Scientist: Which surface of the target does this binder cover?

Colleague: The target is TraB, a conjugal transfer protein from Streptomycetaceae. The binder, a small two-helix protein, lies along the target's long helices. That surface is mostly greasy, rich in leucine, alanine, methionine and valine, with acidic side chains scattered through it and a few polar or basic ones. A structure predictor supplies both the poses and the verdicts on binding here; nothing has been measured at the bench.

Scientist: Here are the sequences we start from.
Target: MSDLVPATGGGAAARTDGDNRYKSVQQKLKALGHAMDLATNELQTLQRDMETNARRAEGLAVDIANAELDRTFVEMTNQVSVALGGAAIEVKKLHETAQEVSGQAHDTRRTHARLYEGLDDIRSSRKERTPRPGFLVR
Starting binder: MSKVKEFVKQAKRVRSLVAKPYKEFYKLKKAIDNSNDPNIIDSFEKVAESIKKDAEKIKEILEEISS

Modelled complex:
Amino acid sequence: MSDLVPATGGGAAARTDGDNRYKSVQQKLKALGHAMDLATNELQTLQRDMETNARRAEGLAVDIANAELDRTFVEMTNQVSVALGGAAIEVKKLHETAQEVSGQAHDTRRTHARLYEGLDDIRSSRKERTPRPGFLVR
Amino acid sequence: MSKVKEFVKQAKRVRSLVAKPYKEFYKLKKAIDNSNDPNIIDSFEKVAESIKKDAEKIKEILEEISS
């Protein structure tokens, strides 16, 4: 017994393809969420490291001045310190964005799962009319 | 998804912001080495290595997310 829509394949093959697409989307969303959770921790550490390096560069500029080296070296070292401080601010913003992406990945994953279950419930409540060759997509 | 694109854009900005001071600090390293002040040279090398690690870290994060 098969419903013949043009180019129909076997029902088992169509269901397997649908299940593989569902699992592929779930795995991608889970991987994104995990990657952003890891990035969140790493970015927090990076922010602190950059702030520390800005302070170390500032101290080095003082040491260069005390050693009476060319004042251009003092100025360049201070510019590096300011640039690192600015980069740390941008890392803080990046950390906040990573948290948002992680939240969206987890929310989208839940919505995707609920939509898949809802479609499966609809197909199950329609089994009483006529079986179809397109097996359930999970 | 637009937030993922926003993250990547911001990460690339951070990479650029760190690469510039690292490059300038490297030029300064050559000038500091010529001073022959061993205390300054040692202090500078430690800071330069730390900045290099920061630059490498943001590259790694960007590569991990972009894959």

Colleague: In that starting model, helix 1 of the binder runs from K3, which pairs with the target's E100, to I32 near the target's F73. A loop crosses L69, and helix 2 returns to I65, beside the target's A35 and M36. Each round is judged against the working design, the best so far.

Scientist: Round one pairs two mutations, E6L and D54E. On helix 1, E6 only grazes the target's T97. On helix 2, D54 touches L46 and M50 and hydrogen-bonds to N53, but sits near the like-charged D49. How does the pair look for binding?

Colleague: Poor; predicted binding deteriorates badly, so the starting design stays. L6 now rests on T97. E54 keeps L46, M50 and N53 and adds a hydrogen bond to the backbone of M50, while I51 loses N53. Those contacts don't explain so large a drop, and the two mutations can't be separated.

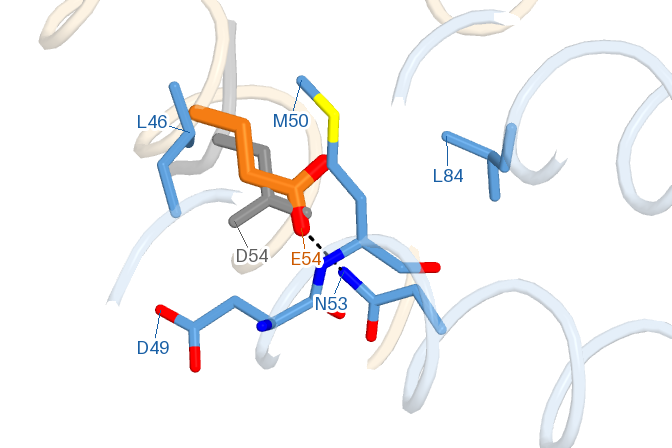
D54E in close-up, with the old side chain in gray, the new one in orange and target residues L46, D49, M50, N53 and L84 in blue. Here and below, any dashes link polar atoms that lie close in one sampled model; the text follows the consensus of the predictions, so the two can differ.

Scientist: Next, V47F alone. V47 is on helix 2, against the target's R56 and L60. Is it tolerated without loss of affinity?

Colleague: No, much affinity is predicted to be lost, and the mutation is dropped. F47 leaves R56 and L60 for N53, A57, V80 and L84, and I32 loses its contact with F73. More contacts, yet a worse prediction: probably the ring is too bulky for a spot that suits valine.

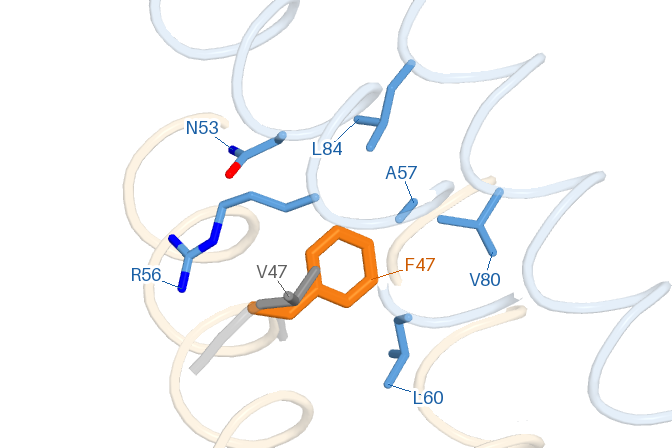
V47F in close-up, with target residues N53, R56, A57, L60, V80 and L84.

Scientist: Now Q10R with R13S, both on helix 1. Q10 hydrogen-bonds to the target's T97, and R13 forms a salt bridge with E90. Tell me whether this variant gains or loses affinity for the target.

Colleague: It loses affinity, by a wide margin in the prediction, so neither mutation is kept. R10 takes over the salt bridge with E90 and lies along K93 and L94, while S13 has no lasting contact. One likely cost is that R10's positive charge sits close to K93, which is also positive. How much R13S adds is unknown.

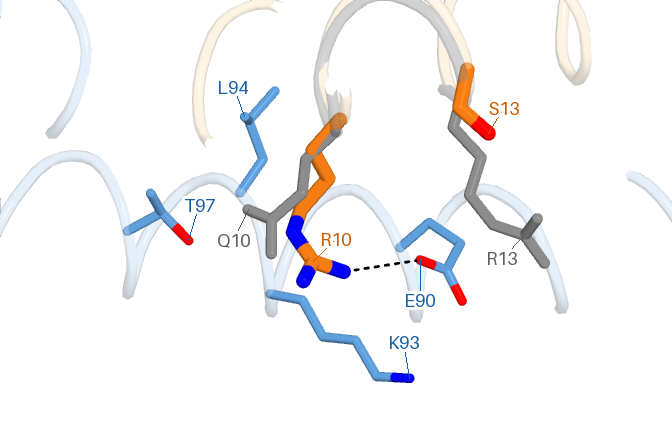
Q10R and R13S in close-up, with target residues E90, K93, L94 and T97.

Scientist: S35T is a single change in the loop between the helices, where S35 sits against the target's L69. Does it improve binding to the target?

Colleague: Yes, the prediction is plainly better, and T35 joins the working design. It still sits against L69. A few contacts elsewhere drop out: L28 with T77, I32 with F73, I51 with N53. The likely benefit is threonine's extra methyl group, which offers leucine a little more greasy surface.

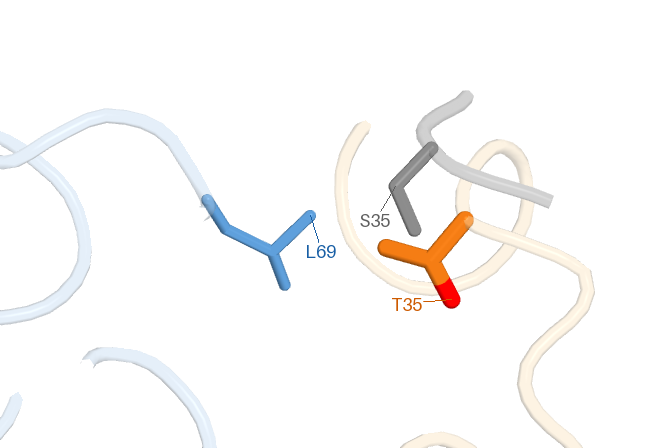
S35T in close-up, with target residue L69.

Scientist: With T35 in place, V47F comes up again. V47 now touches mainly R56. How does it look for binding this time?

Colleague: Poor; predicted binding deteriorates, plainly though less drastically than before, and V47 stays. F47 now reaches N53, R56, A57, L60, V80 and L84, while F25 loses L60. Since V47F is the only change in both rounds, the penalty belongs to it. Again, excess bulk is the likeliest reading.

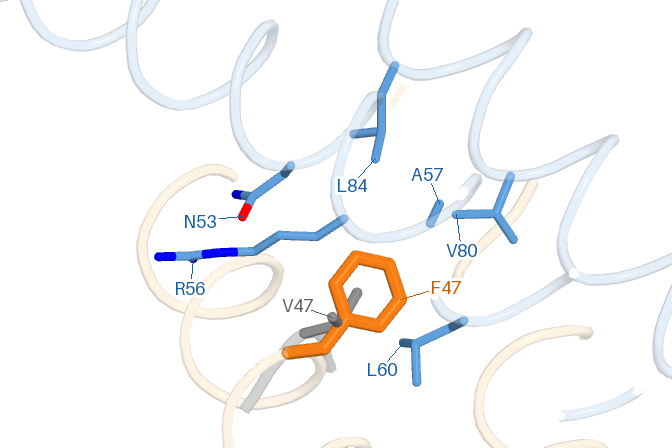
V47F in close-up, in the design carrying T35, with target residues N53, R56, A57, L60, V80 and L84.

Scientist: L17F and E24V come together on helix 1. L17 lies on the target's A87 and E90; E24 only brushes M76. Is the pair tolerated without loss of affinity?

Colleague: No, affinity is predicted to fall sharply, and both are dropped. F17 keeps A87 and E90, and V24 gains firm contact with M76 and V80. On contacts alone this looks harmless, so they don't explain the loss. Nor can it be pinned on either mutation.

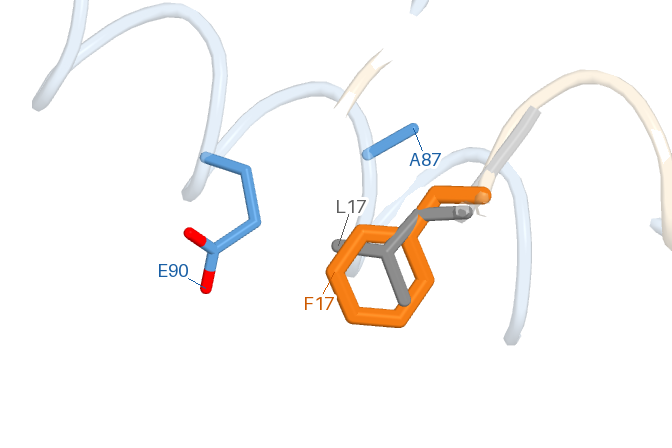
L17F in close-up, with target residues A87 and E90.

Scientist: Then R13N with V14Y, neighbors on helix 1. R13 holds its salt bridge with E90, and V14 rests on E90 and V91. Does the variant gain or lose affinity for the target?

Colleague: It loses affinity, heavily by the prediction, and the working design stands. N13 hardly reaches E90, so the salt bridge is gone. Y14 spreads over L46, A87, V91 and L94, but L17 loses A87 and V18 loses M50. The lost charge pairing probably hurts, though the larger tyrosine may share the blame.

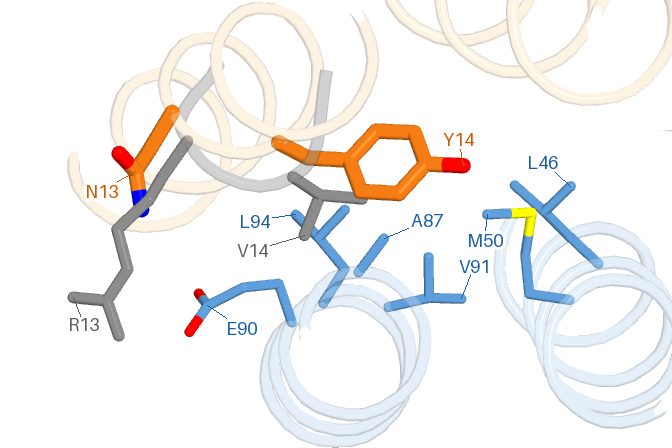
R13N and V14Y in close-up, with target residues L46, M50, A87, E90, V91 and L94.

Scientist: L17Y joins S43F. L17 is still on A87 and E90, and S43, on helix 2, lightly touches the target's L60. Do they improve binding to the target?

Colleague: No, they make predicted binding much worse, and neither is kept. The model doesn't place Y17 or F43 reliably, so there are no new contacts to interpret. Both are bulky aromatics replacing smaller side chains, and a poor fit is possible, but the round can't say which one matters.

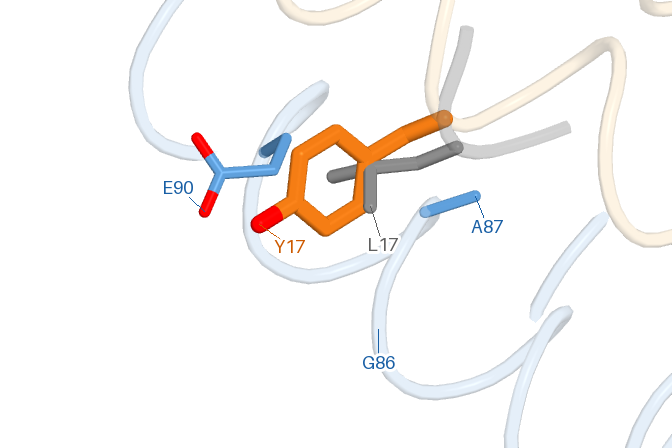
L17Y in close-up, with target residues G86, A87 and E90.

Scientist: Next, D37E in the loop and D54N on helix 2. D37 has no lasting contact. D54 touches L46 and M50 and hydrogen-bonds to N53, with the acidic D49 close by. How does this look for binding?

Colleague: Promising: predicted binding plainly improves, and both mutations enter the working design. E37 now reaches L69. N54 keeps L46, M50 and the hydrogen bond to N53, and I51 regains N53. Asparagine carries no charge, so it probably relieves the repulsion from D49, although E37 could account for some of the gain.

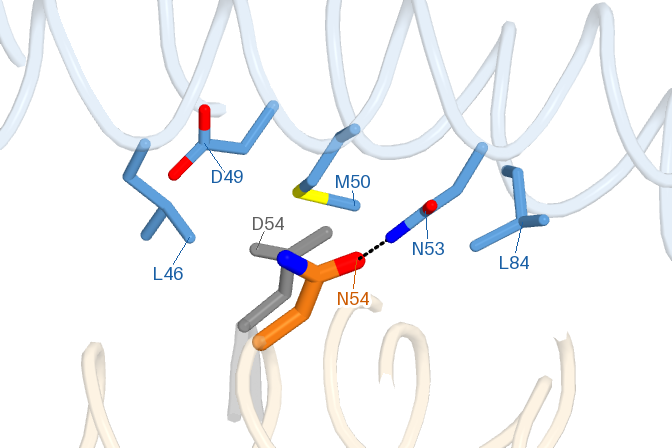
D54N in close-up, with target residues L46, D49, M50, N53 and L84.

Scientist: On helix 1, E24A and L28I. E24 skims M76 and V80, and L28 sits against F73 and M76. Are they tolerated without loss of affinity?

Colleague: Yes, tolerated, with predicted affinity about unchanged; the working design stays as it is. A24 scarcely meets V80. I28 keeps M76, gives up F73 and picks up T77, while F25 gains A57. Leucine and isoleucine are similar in size and greasiness, which fits a flat result.

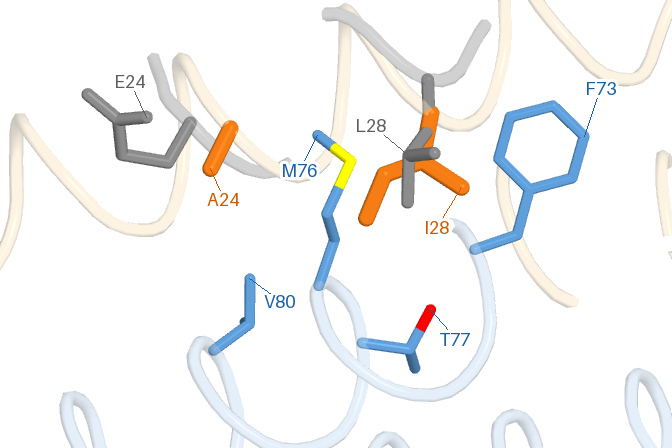
E24A and L28I in close-up, with target residues F73, M76, T77 and V80.

Scientist: I40V by itself, at the start of helix 2. I40 touches the target's D63 and I64. Does the variant gain or lose affinity for the target?

Colleague: Neither; predicted affinity is about unchanged, and I40 remains. V40 trades D63 and I64 for L69. Valine is slightly smaller but just as greasy, so this edge of the interface seems to accept either.

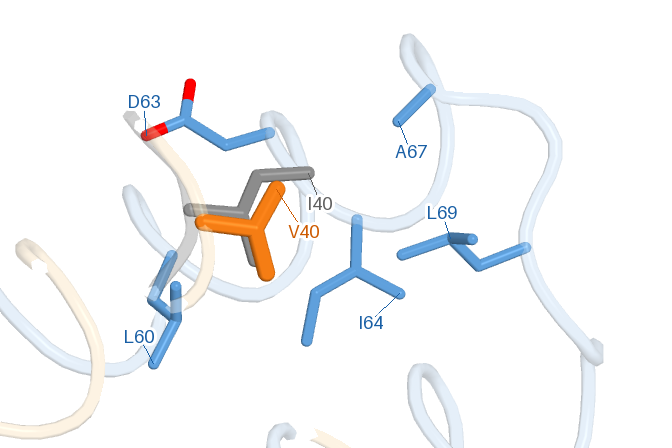
I40V in close-up, with target residues L60, D63, I64, A67 and L69.

Scientist: P21M on helix 1 and I61H on helix 2. P21 rests on the target's A83 and L84; I61 sits among A39, E42 and L43. Does the pair improve binding to the target?

Colleague: No, it makes predicted binding much worse, and both are dropped. M21 keeps A83 and L84. H61 hydrogen-bonds to E42 but loses L43, and contacts from L17, V18 and I51 also thin out. Putting a polar ring where isoleucine met leucine is a plausible cost, but P21M can't be cleared.

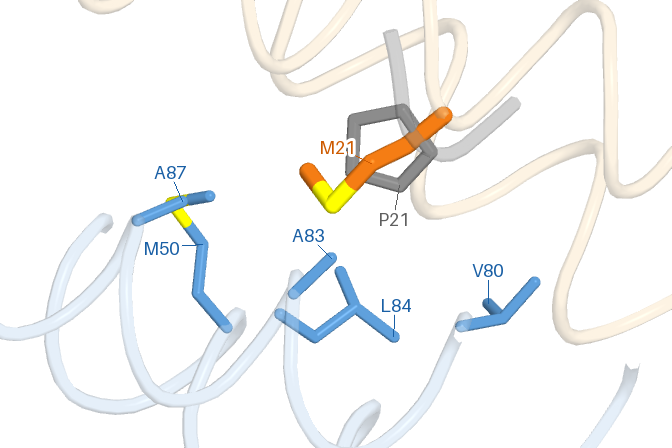
P21M in close-up, with target residues M50, V80, A83, L84 and A87.

Scientist: Position 21 again, now P21I, together with R15H on the same helix. P21 is on A83 and L84, and R15 touches nothing steadily. How do they look for binding?

Colleague: Promising: binding is predicted to improve plainly, and both are carried forward. I21 meets the same A83 and L84, and H15 still has no lasting contact. V14 loses V91 and L17 loses E90, so the contacts don't explain the gain. A greasy isoleucine does suit alanine and leucine, but R15H may contribute.

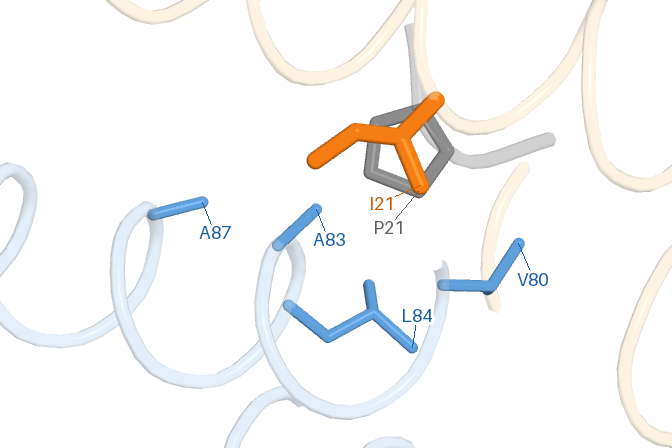
P21I in close-up, with target residues V80, A83, L84 and A87.

Scientist: Two alanines on helix 1 change next: A11W and A31K. A11 touches the target's L94, and A31 touches F73. Are they tolerated without loss of affinity?

Colleague: No, a large loss of affinity is predicted, and both alanines stay. W11 covers L43 as well as L94, but F7 and I61 lose L43, and Q10 loses its hydrogen bond to T97. K31 still lies on F73. Tryptophan's bulk probably displaces its neighbors; whether the lysine also hurts is open.

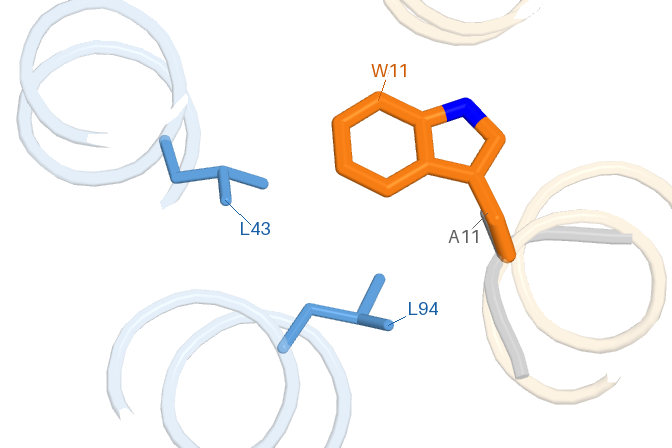
A11W in close-up, with target residues L43 and L94.

Scientist: E6D and N54Y. E6 has no steady contact now, while N54 touches L46 and M50 and hydrogen-bonds to N53. Does this variant gain or lose affinity for the target?

Colleague: Neither; predicted affinity is about unchanged, so N54 stays. D6 is still without a steady contact. Y54 adds D49 to its contacts and a hydrogen bond to that residue's backbone, while keeping the one to N53. Against that, V18 loses M50, V47 loses L60 and I61 loses E42, which may cancel the benefit.

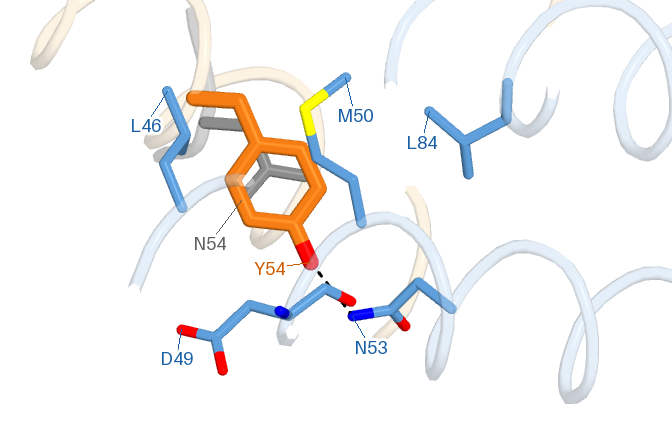
N54Y in close-up, with target residues L46, D49, M50, N53 and L84.

Scientist: F7I and F25G, both on helix 1. F7 touches M36, L43, L94, T97 and A98 on the target, and F25 rests on V80. Do they improve binding to the target?

Colleague: No, they make predicted binding much worse, and both phenylalanines stay. I7 loses L43 and A98 but gains V101. G25 has no side chain to offer and hardly meets V80. Losing that greasy surface is a likely part of the damage, though the round doesn't separate the two mutations.

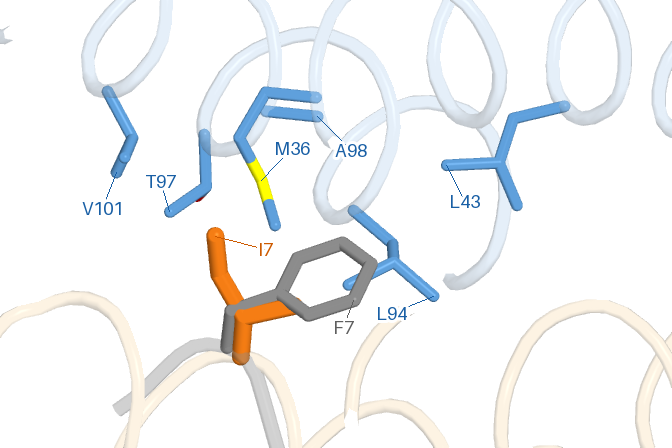
F7I in close-up, with target residues M36, L43, L94, T97, A98 and V101.

Scientist: I32M at the end of helix 1 and I51A on helix 2. I32 touches the target's I64 and F73; I51 touches N53 and L84. How does the pair look for binding?

Colleague: Poor; binding is predicted to deteriorate plainly, and neither is kept. M32 holds on to I64 and F73. A51 only skims N53 and loses L84, though F25 picks up L84. The shortened side chain at 51 is the likelier weak point, but that is an inference from a double change.

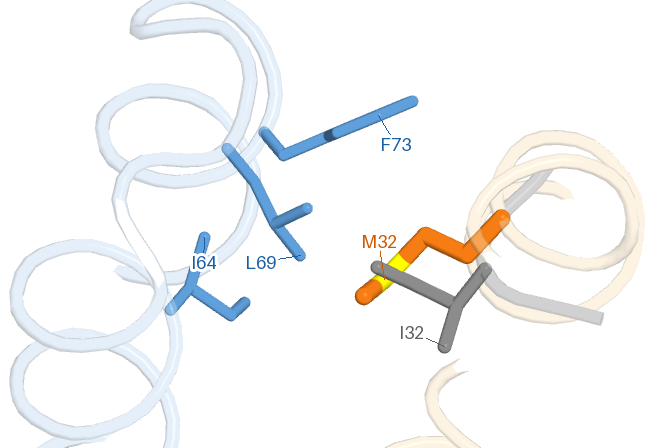
I32M in close-up, with target residues I64, L69 and F73.

Scientist: V4A and F7Y on helix 1. V4 sits against the target's L32, and F7 has the same five contacts as before. Are they tolerated without loss of affinity?

Colleague: Yes, tolerated, with predicted affinity about the same; the working design doesn't change. A4 loses L32 and just grazes V101. Y7 keeps all five of F7's contacts, as might be expected when one aromatic ring replaces another.

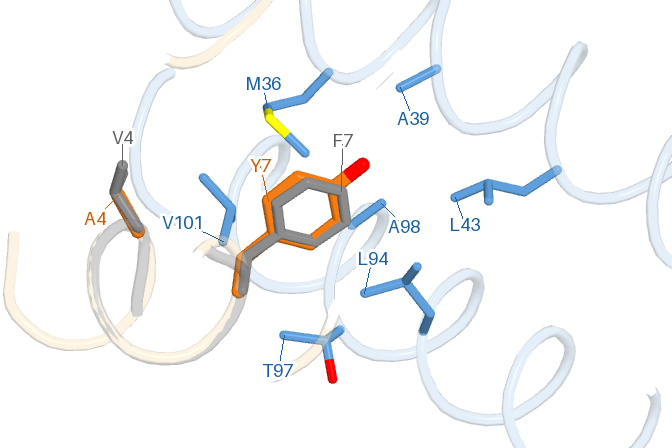
V4A and F7Y in close-up, with target residues M36, A39, L43, L94, T97, A98 and V101.

Scientist: F7L with K57L. F7 is as before, and K57, on helix 2, lies along the target's L46. Does the variant gain or lose affinity for the target?

Colleague: Neither; predicted affinity is about unchanged, and neither mutation is adopted. L7 keeps M36, L94, T97 and A98 but gives up L43. L57 stays on L46 and adds E42. Both new side chains are greasy, which suits the leucines nearby, and small gains and losses may balance.

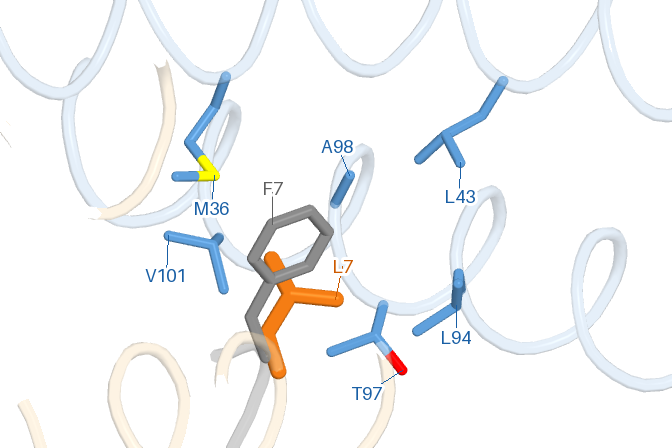
F7L in close-up, with target residues M36, L43, L94, T97, A98 and V101.

Scientist: So which design is the overall best?

Colleague: The one carrying R15H, S35T, D37E and D54N along with P21I. It is predicted to bind far better than the starting design, with a confidently modelled interface.
Final binder: MSKVKEFVKQAKRVHSLVAKIYKEFYKLKKAIDNTNEPNIIDSFEKVAESIKKNAEKIKEILEEISS

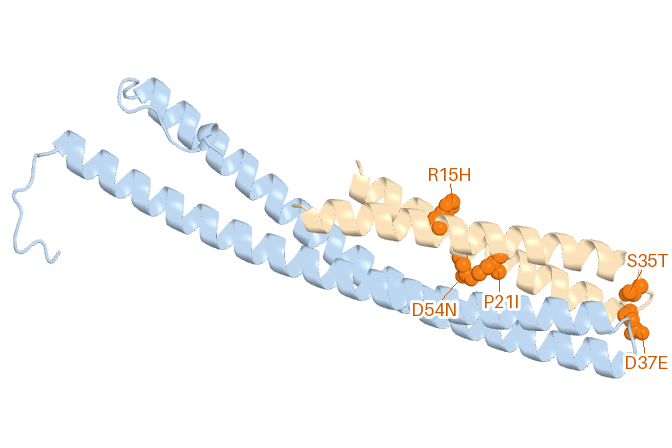
The whole final complex, with the target in pale blue, the binder in pale orange and the side chains that differ from the start as orange spheres.

Scientist: What does this target want from a binder?

Colleague: The predictions favor a greasy stripe on each helix. On helix 1 it includes F7, A11, V14, L17, I21, F25, L28 and I32; on helix 2, I40, V47, I51, I58, I61 and I65. Greasy doesn't mean as large as possible. V47F, tested alone twice, is worse both times, despite touching more of the target. Larger aromatics at 11, 14 and 17 also appear only in losing rounds, each with a partner mutation, so those warnings are softer.

Scientist: Where is there freedom?

Colleague: I40 accepts valine. Position 7 seems to accept tyrosine or leucine, and 28 isoleucine, though all three were tested in pairs. Position 21 favors isoleucine over proline, with R15H as a possible contributor; methionine there appears only in a losing pair.

Scientist: And the polar positions?

Colleague: Near D49, an uncharged side chain at 54 that can hydrogen-bond to N53 looks best. Asparagine arrives in a winning pair, tyrosine in a neutral one and glutamate in a losing one. In the loop, threonine at 35 is the clearest gain, because it was tested alone, and E37 may help by also reaching L69. K3 pairs with E100, so a positive charge fits there. R13 is less certain: both rounds that remove it lose, but each has a second mutation, and its bridge to E90 is not among the final model's contacts.

Scientist: What should a designer avoid?

Colleague: Extra bulk at 47 above all. With less certainty, avoid positive charge near K93, negative charge near D49, and trimming F25 or I51 down to almost nothing. And don't simply count contacts: several variants here gain some and are still predicted to bind worse.